Researcher: Let's begin with the surface the binder covers. The target is the molybdopterin synthase sulfur carrier subunit from Nitrospirota, a small protein, and the binder is an antibody Fv with a heavy and a light chain. Here are the sequences.

Target: MAQVKLFGMLKTLVAGVNILDMPLADGAQVKDLVDALYVQYPTLGELLRQKKVVVSVNQEIAHWETTLAESDEIALLPPFAGGA

Starting binder, heavy and light chains: VH: QVQLTESGPGLVAPSQSLSITCTVSGFSLTSSDVHWVRQPPGKGLEWLVVITKDGGTRYNSALKSRLSISKDNSKSQVFLKMNSLQTDDTAMYYCARGDAMDYWGQGTTLTVSS VL: DIELTQSPATLSVTPGDSVSLSCRASQSIEDQLHWYQQKSHESPRLLIKYATQLESGIPSRFSGSGSGTDFTLSINSVETEDFGMYFCQQNEQLPLTFGGGTKLEIK

Backbone model:
Amino acid sequence: MAQVKLFGMLKTLVAGVNILDMPLADGAQVKDLVDALYVQYPTLGELLRQKKVVVSVNQEIAHWETTLAESDEIALLPPFAGGA
Amino acid sequence: QVQLTESGPGLVAPSQSLSITCTVSGFSLTSSDVHWVRQPPGKGLEWLVVITKDGGTRYNSALKSRLSISKDNSKSQVFLKMNSLQTDDTAMYYCARGDAMDYWGQGTTLTVSS
Amino acid sequence: DIELTQSPATLSVTPGDSVSLSCRASQSIEDQLHWYQQKSHESPRLLIKYATQLESGIPSRFSGSGSGTDFTLSINSVETEDFGMYFCQQNEQLPLTFGGGTKLEIK
Repeated sequence: MAQVKLFGMLKTLVAGVNILDMPLADGAQVKDLVDALYVQYPTLGELLRQKKVVVSVNQEIAHWETTLAESDEIALLPPFAGGA
Repeated sequence: QVQLTESGPGLVAPSQSLSITCTVSGFSLTSSDVHWVRQPPGKGLEWLVVITKDGGTRYNSALKSRLSISKDNSKSQVFLKMNSLQTDDTAMYYCARGDAMDYWGQGTTLTVSS
Repeated sequence: DIELTQSPATLSVTPGDSVSLSCRASQSIEDQLHWYQQKSHESPRLLIKYATQLESGIPSRFSGSGSGTDFTLSINSVETEDFGMYFCQQNEQLPLTFGGGTKLEIK
């Protein structure tokens, strides 16, 4: 199980909770997490696929191919308002 | 004014299935999440499931194999199904709105008895 | 699952007394705690959300405090309408869980 922390307005997309426990297989990548989230939380998943929500792994911005470990600190961050 | 009303069969036999309906008014199912919570007689509250405003679902893992939830936004109805009923599923069943459950229905009693 | 432990199980008071009800979480839940009142044969009623926020329409004699693992519901000058069950509920993570309740009863 991976723990995914949500911030700000994103919590309203997941029944108001701060943390999601998401089952992930060994060797799963960020893209696999996004696909799993899309099934359960369609709006959040769509924002992730559009890259309007940023995935952080251990306090670093992650790529789609980033491999996830069960002990990783995963966070979903809302977009910044006001360009650049 | 916000209202939620549960309706269900009242009495069912063991091993059968439950269907209960939550009918809402005063708000749209596209703007609020809806939870199901049960309370066995004289006991505490157990969260069962949520269906989110955009149609996502999360189940209490202890009951996941037996539960399903769906909704019809145009009819303002949320549907809970539970399979393989046993006597310890006897409880008051509530639907409740929002992430802080600010409005609850009056509840519907389910008795599972042969 | 996050366990919520409420104490005491029963609290017997005279109207006009001030009381505090405790809820402790098995792990930090930040401010993600809600308080409900349930009177006999009624549905739960939201009193306090996010540990400290008084719900609209709830009398100001109710207040909530705490964060992390230790939370308190306070009732200043209990009225006869306040007798019943009180439950805490965490919203930090799924499954949502409730405390076992505190019964507030007349002495």

Which part of the target does this design sit on?

Modeller: Mostly the loop from Ala15 to Asn18, with Thr12 just before it, Ile19 just after it, and a second stretch from Gln40 to Thr43. The heavy chain covers Thr12, Ala15 and the Gln40 to Thr43 side through CDR-H2, and its CDR-H3 reaches Gly16. The light chain covers Gly16 to Ile19 through CDR-L3, while CDR-L1 reaches Asn18 and Lys5. Antibody residues are numbered straight along each chain. Structures and outcomes here are computed, not measured: a structure prediction model's view of the interface stands in for the effect of each change, and whether any design really binds is unknown. Each change is made on the best design so far, the reference, which for now is the start.

Researcher: Step 1 pairs heavy Arg58→Leu in CDR-H2 with light Glu30→Pro in CDR-L1. Is this double variant worth synthesizing if the goal is tighter binding?

Modeller: No, it is predicted to bind far worse, so the reference stays. In the reference, heavy Arg58 hydrogen-bonds to the target's Gln40 and Tyr41 and lies against both, while light Glu30 forms a salt bridge with Lys5 and a hydrogen bond to Asn18. The variant has no pose reliable enough to read contacts from. Leu and Pro side chains can't replace those polar interactions, which probably matters, but the pair doesn't show which loss costs more.

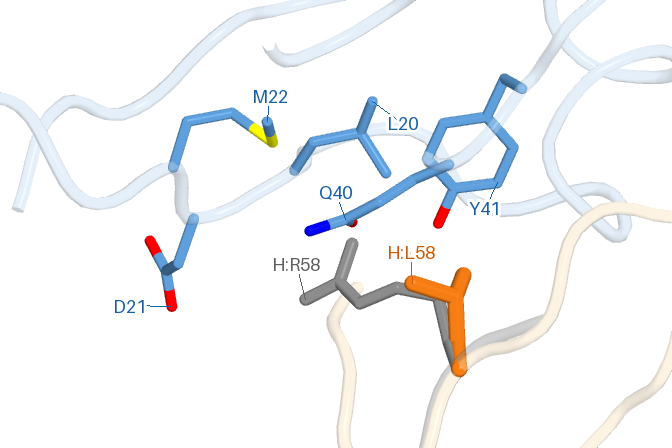
Heavy Arg58→Leu laid onto the earlier design's pose, with the old side chain in gray, the new one in orange and target residues Leu20, Asp21, Met22, Gln40 and Tyr41 in blue. Each close-up shows one of several predicted models, with close polar atoms joined by dashes; the text counts only contacts that most of the models share.

Researcher: Step 2 is heavy Asp54→Glu, also in CDR-H2. Is its effect on interface affinity enhancing, neutral or detrimental?

Modeller: Detrimental, by prediction, and the reference is unchanged. Asp54 hydrogen-bonds to both the backbone and the side chain of the target's Thr43 and rests against that residue. Glu keeps the negative charge but is longer, and the model can't place it with confidence. The extra length is the likely problem, since the charge is the same.

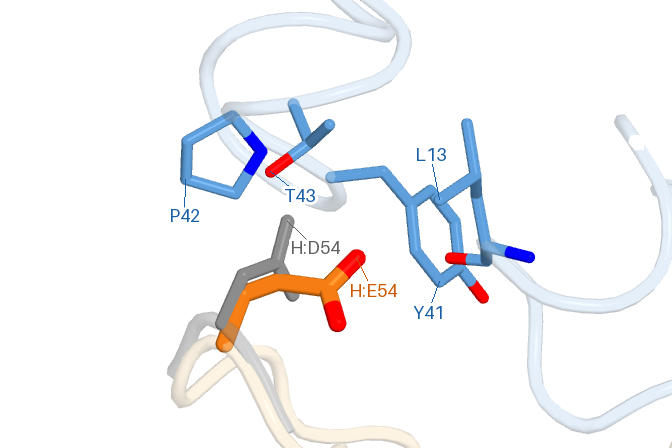
Heavy Asp54→Glu, with target residues Leu13, Tyr41, Pro42 and Thr43.

Researcher: Step 3 moves to CDR-L3, with light Asn91→Glu. Does it compromise binding?

Modeller: Yes, severely, according to the prediction; the reference stays. Asn91 hydrogen-bonds to the backbone of the target's Gly16. No trustworthy arrangement emerges for Glu91, so its contacts can't be read. Glu is larger than Asn and brings a negative charge, and either could be what this spot rejects.

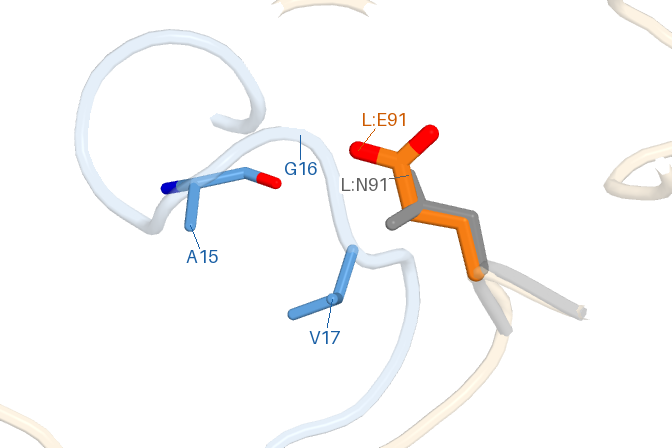
Light Asn91→Glu laid onto the earlier design's pose, with target residues Ala15, Gly16 and Val17.

Researcher: Step 4 is heavy Thr52→Ser in CDR-H2. Is it a gain-of-affinity substitution?

Modeller: No, predicted affinity falls, and the reference stands. Thr52 makes only slight contact with the target's Ala15, and the model finds no dependable pose for the Ser variant. Ser is Thr without its methyl group, so the loss of a little nonpolar surface beside Ala15 may be the reason, though so light a contact is thin evidence.

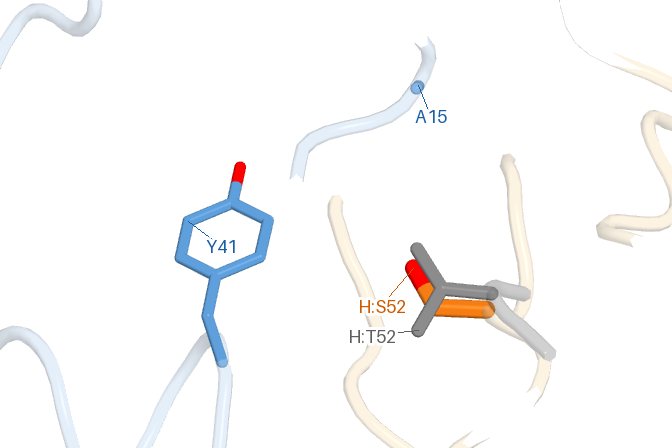
Heavy Thr52→Ser, with target residues Ala15 and Tyr41.

Researcher: Step 5 is heavy Asp33→Glu, in CDR-H1. How does it fare against the reference?

Modeller: It fares worse, by prediction, so Asp33 stays. That residue only grazes the target's Thr12 and Ala15, and the position of Glu33 is too uncertain to interpret. The charge is kept, so the longer side chain is the likelier trouble, but the contacts say little.

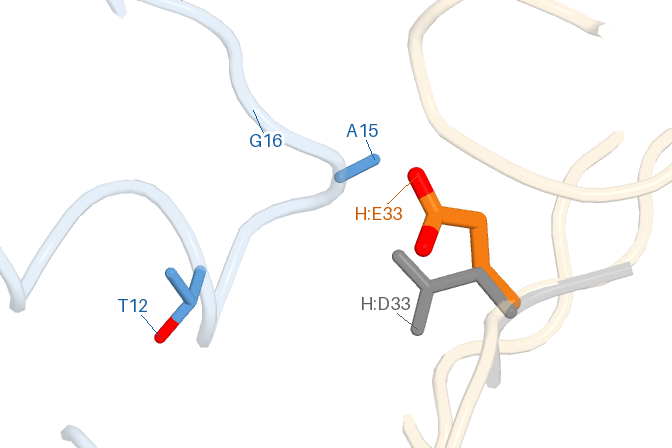
Heavy Asp33→Glu, with target residues Thr12, Ala15 and Gly16.

Researcher: Step 6 combines heavy Lys53→Thr in CDR-H2 with heavy Asp99→Thr in CDR-H3. Worth synthesizing for tighter binding?

Modeller: Probably not; predicted binding looks about the same, and the reference is kept. Lys53 hydrogen-bonds to the backbone of the target's Thr12, and Thr53 has no lasting contact with the target. Thr99 still sits against Gly16, as Asp99 does. The Lys53 bond may therefore add little, unless the change at 99 offsets its loss; the pair can't tell us.

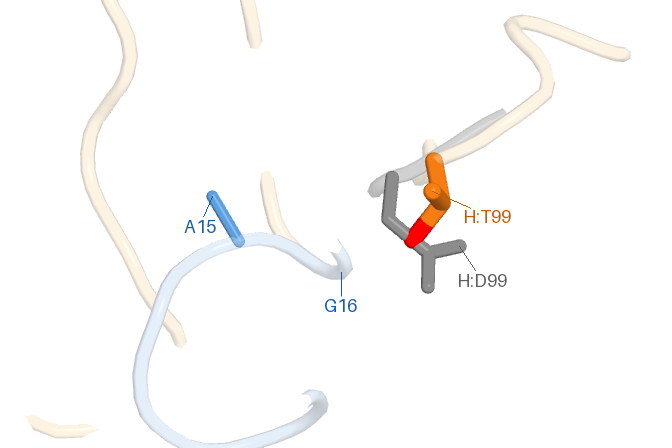
Heavy Asp99→Thr, with target residues Ala15 and Gly16.

Researcher: Step 7 is another pair, heavy Asp99→Ser and light Asn91→Leu. Enhancing, neutral or detrimental?

Modeller: Neutral, as predicted, with no change of reference. Ser99 only brushes the target's Ala15 and Gly16. Leu91 gives up Asn91's hydrogen bond to the Gly16 backbone but lies against Gly16 and Val17. Heavy Lys53 also loses its bond to the Thr12 backbone. Nonpolar contact from Leu91 may make up for the lost hydrogen bonds, though the two changes aren't separated.

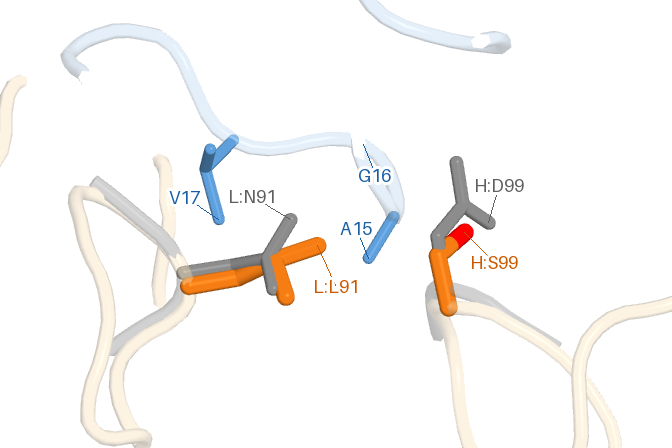
Light Asn91→Leu and heavy Asp99→Ser, with target residues Ala15, Gly16 and Val17.

Researcher: Step 8 is light Leu96→Trp, at the far end of CDR-L3. Does it compromise binding?

Modeller: Yes, and by a wide margin in the prediction; Leu96 remains. It has only a faint contact with the target's Val17, and the Trp variant yields no interface that can be trusted. Trp is much bulkier, so crowding is a reasonable guess.

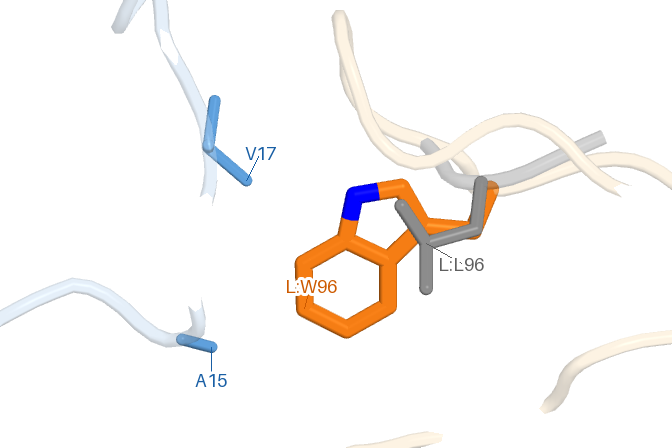
Light Leu96→Trp, with target residues Ala15 and Val17.

Researcher: Step 9 returns to CDR-H1 with heavy Asp33→Leu. Does this one gain affinity?

Modeller: No, it is predicted to reduce affinity, and the reference holds. Asp33's light touch on the target's Thr12 and Ala15 is replaced by a side chain the model can't position reliably. Glu33 keeps the charge and Leu33 removes it, yet both do worse. Both are larger than Asp, so size is the simplest shared explanation.

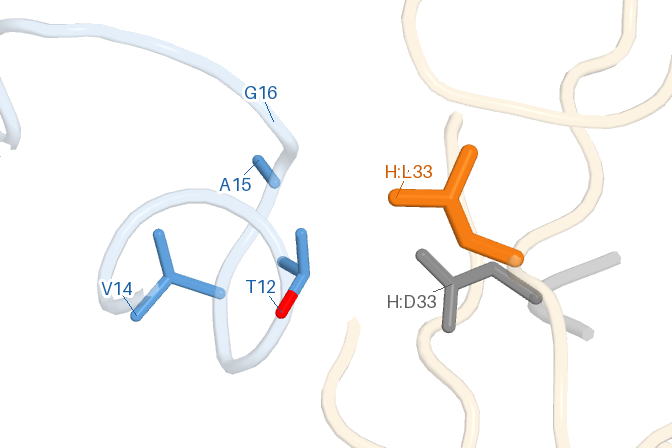
Heavy Asp33→Leu, with target residues Thr12, Val14, Ala15 and Gly16.

Researcher: Step 10 is light Gln93→Lys in CDR-L3. How does it fare?

Modeller: It fares better, by prediction, and becomes the new reference. Gln93 lies against the target's Ile19. Lys93 keeps that contact and adds a salt bridge with Asp21. Opposite charges attract, so the new pairing is the likely source of the gain.

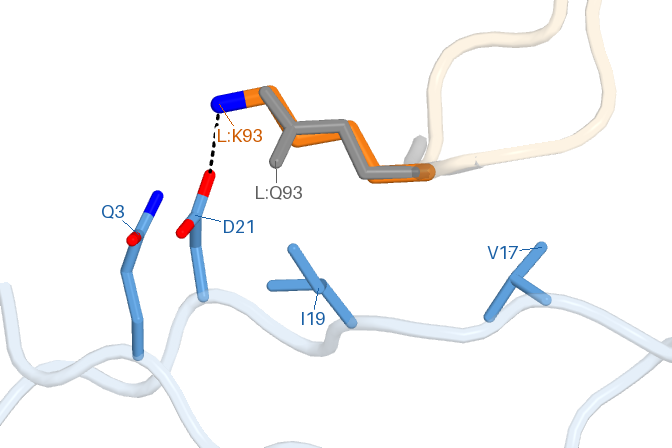
Light Gln93→Lys, with target residues Gln3, Val17, Ile19 and Asp21.

Researcher: With Lys93 carried forward, step 11 is heavy Asp99→Asn in CDR-H3. Worth making for tighter binding?

Modeller: Probably not; binding is predicted to be about unchanged, so Asp99 stays. Asp99 sits against the target's Gly16, and Asn99 touches both Ala15 and Gly16. The two side chains are close in size and differ in charge, which suggests that the negative charge matters little here.

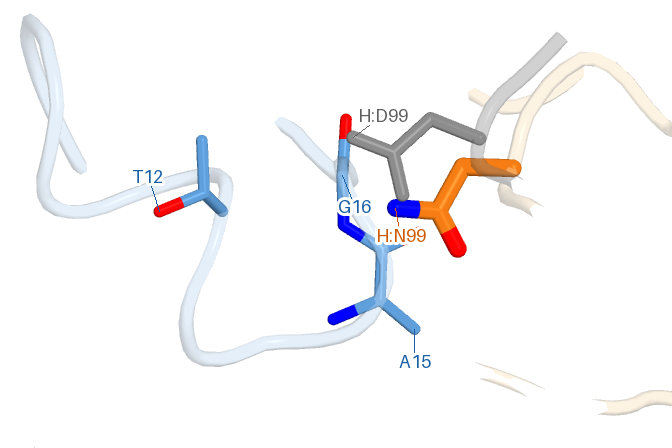
Heavy Asp99→Asn, with target residues Thr12, Ala15 and Gly16.

Researcher: Step 12 puts a different residue at the same place, heavy Asp99→Arg. How would you classify it?

Modeller: Detrimental, and strongly so in the prediction; the reference doesn't move. The contact with the target's Gly16 can't be traced in the variant, because its pose is unreliable. Arg is both much longer than Asp and positively charged, so bulk, charge or both could be to blame.

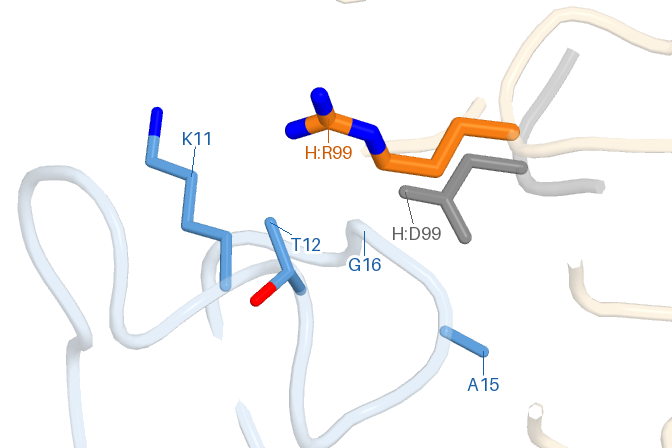
Heavy Asp99→Arg, with target residues Lys11, Thr12, Ala15 and Gly16.

Researcher: Step 13 pairs two CDR-L3 neighbours, light Asn91→Leu and light Glu92→Gln. Does the pair compromise binding?

Modeller: It doesn't; predicted binding is stronger, and both changes join Lys93 in the reference. Gln92 keeps everything Glu92 has: backbone-to-backbone hydrogen bonds with the target's Asn18 and Ile19, a further bond to Asn18, and contact with both. Leu91 trades the hydrogen bond to the Gly16 backbone for light touches on Gly16, Val17 and Asn18, and heavy Asp99 loses its contact with Gly16. This tally doesn't explain the gain, and the credit can't be divided between the two.

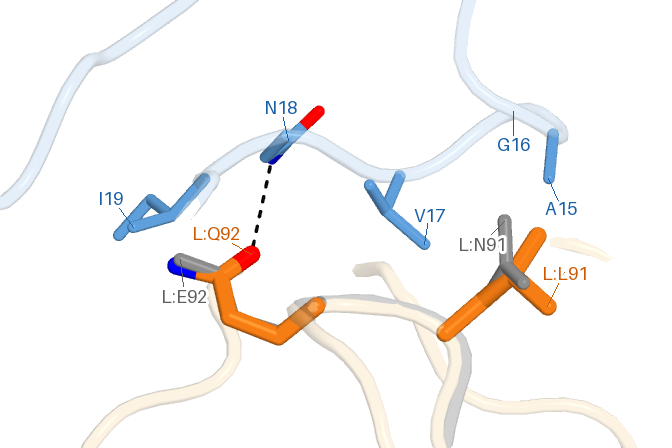
Light Asn91→Leu and light Glu92→Gln, with target residues Ala15, Gly16, Val17, Asn18 and Ile19.

Researcher: Step 14 is light Lys93→Glu, on the reference that now has Leu91, Gln92 and Lys93. Is it a gain-of-affinity change?

Modeller: No, it is predicted to cut affinity heavily, so Lys93 stays. Glu93 still lies against the target's Ile19, but the salt bridge with Asp21 gives way to two negative charges close together. That repulsion is the probable cause. Heavy Asp54 gains contact with Pro42, and heavy Arg58 gains a hydrogen bond to the Asp21 backbone while losing its contact with Gln40. Light Gln92 loses touch with Ile19. The gains evidently don't compensate.

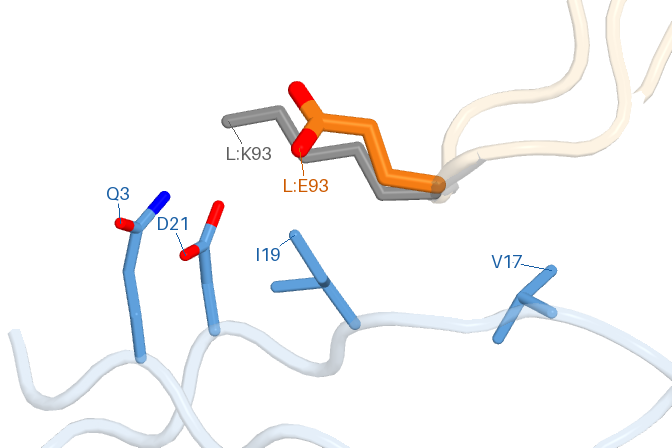
Light Lys93→Glu, with target residues Gln3, Val17, Ile19 and Asp21.

Researcher: Step 15 is heavy Val50→Met in CDR-H2. How does it compare with the reference?

Modeller: It fares far worse, by prediction, and Val50 is kept. The contacts don't account for the size of the drop: Met50 still rests against the target's Ala15, as Val50 does, and heavy Arg58 gains a hydrogen bond to Tyr41 while losing contact with Gln40. Met's longer side chain may fit poorly, but that is only a guess.

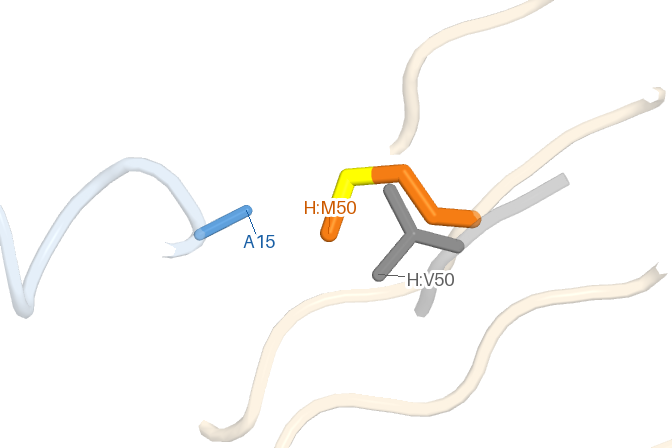
Heavy Val50→Met, with target residue Ala15.

Researcher: Step 16 goes back to heavy position 52, this time with Thr52→Leu. Is it worth synthesizing?

Modeller: Yes, likely worth it: binding is predicted to improve, and Leu52 enters the reference. Thr52 scarcely meets the target's Ala15, whereas Leu52 lies against both Ala15 and Tyr41. Heavy Asp54 also gains contact with Pro42. The larger nonpolar side chain probably helps by covering more of the surface, which also fits the poorer prediction for the smaller Ser.

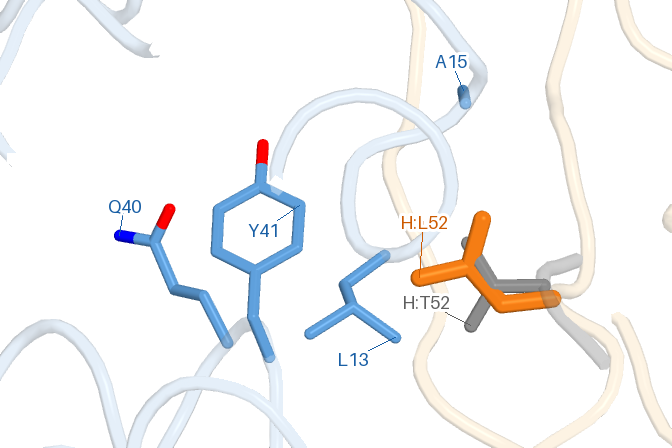
Heavy Thr52→Leu, with target residues Leu13, Ala15, Gln40 and Tyr41.

Researcher: So which design is the overall best?

Modeller: The one from step 16, with heavy Leu52 and light Leu91, Gln92 and Lys93. It is predicted to bind far better than the start.

Best design, heavy and light chains: VH: QVQLTESGPGLVAPSQSLSITCTVSGFSLTSSDVHWVRQPPGKGLEWLVVILKDGGTRYNSALKSRLSISKDNSKSQVFLKMNSLQTDDTAMYYCARGDAMDYWGQGTTLTVSS VL: DIELTQSPATLSVTPGDSVSLSCRASQSIEDQLHWYQQKSHESPRLLIKYATQLESGIPSRFSGSGSGTDFTLSINSVETEDFGMYFCQQLQKLPLTFGGGTKLEIK

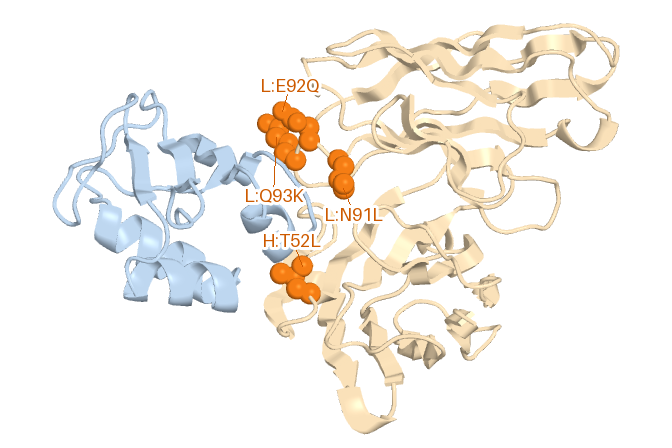
The whole final complex, with the target in pale blue, the binder in pale orange and the side chains that differ from the start as orange spheres.

Researcher: What does this target want from a binder?

Modeller: The predictions favor a positive charge at light 93, facing Asp21: Lys beats Gln, and Glu is far worse. At heavy 52 they favor nonpolar bulk against Ala15 and Tyr41, with Leu ahead of Thr and Thr ahead of Ser. Next to it, heavy Val50 is best kept, since Met does far worse for reasons the contacts don't show.

Heavy Asp54, bound to Thr43, is favored over the longer Glu. Heavy Asp33 also beats its larger replacements, Glu and Leu. Heavy 99 accepts Asn in place of Asp, and probably Ser or Thr, which are tried only in pairs; Arg is one to avoid.

In CDR-L3, Leu91 with Gln92 is favored as a pair, with their separate shares unknown, while Glu91 and Trp96 are to be avoided. Keeping heavy Arg58 on Gln40 and Tyr41, and light Glu30 on Asn18, looks prudent, though they are only changed together. Heavy Lys53 may be more dispensable, again on the evidence of a pair.

In short, the predictions favor a positive charge for Asp21, nonpolar cover for Ala15 and Tyr41, a short acidic side chain for Thr43, and no oversized side chains around the Ala15 to Val17 loop.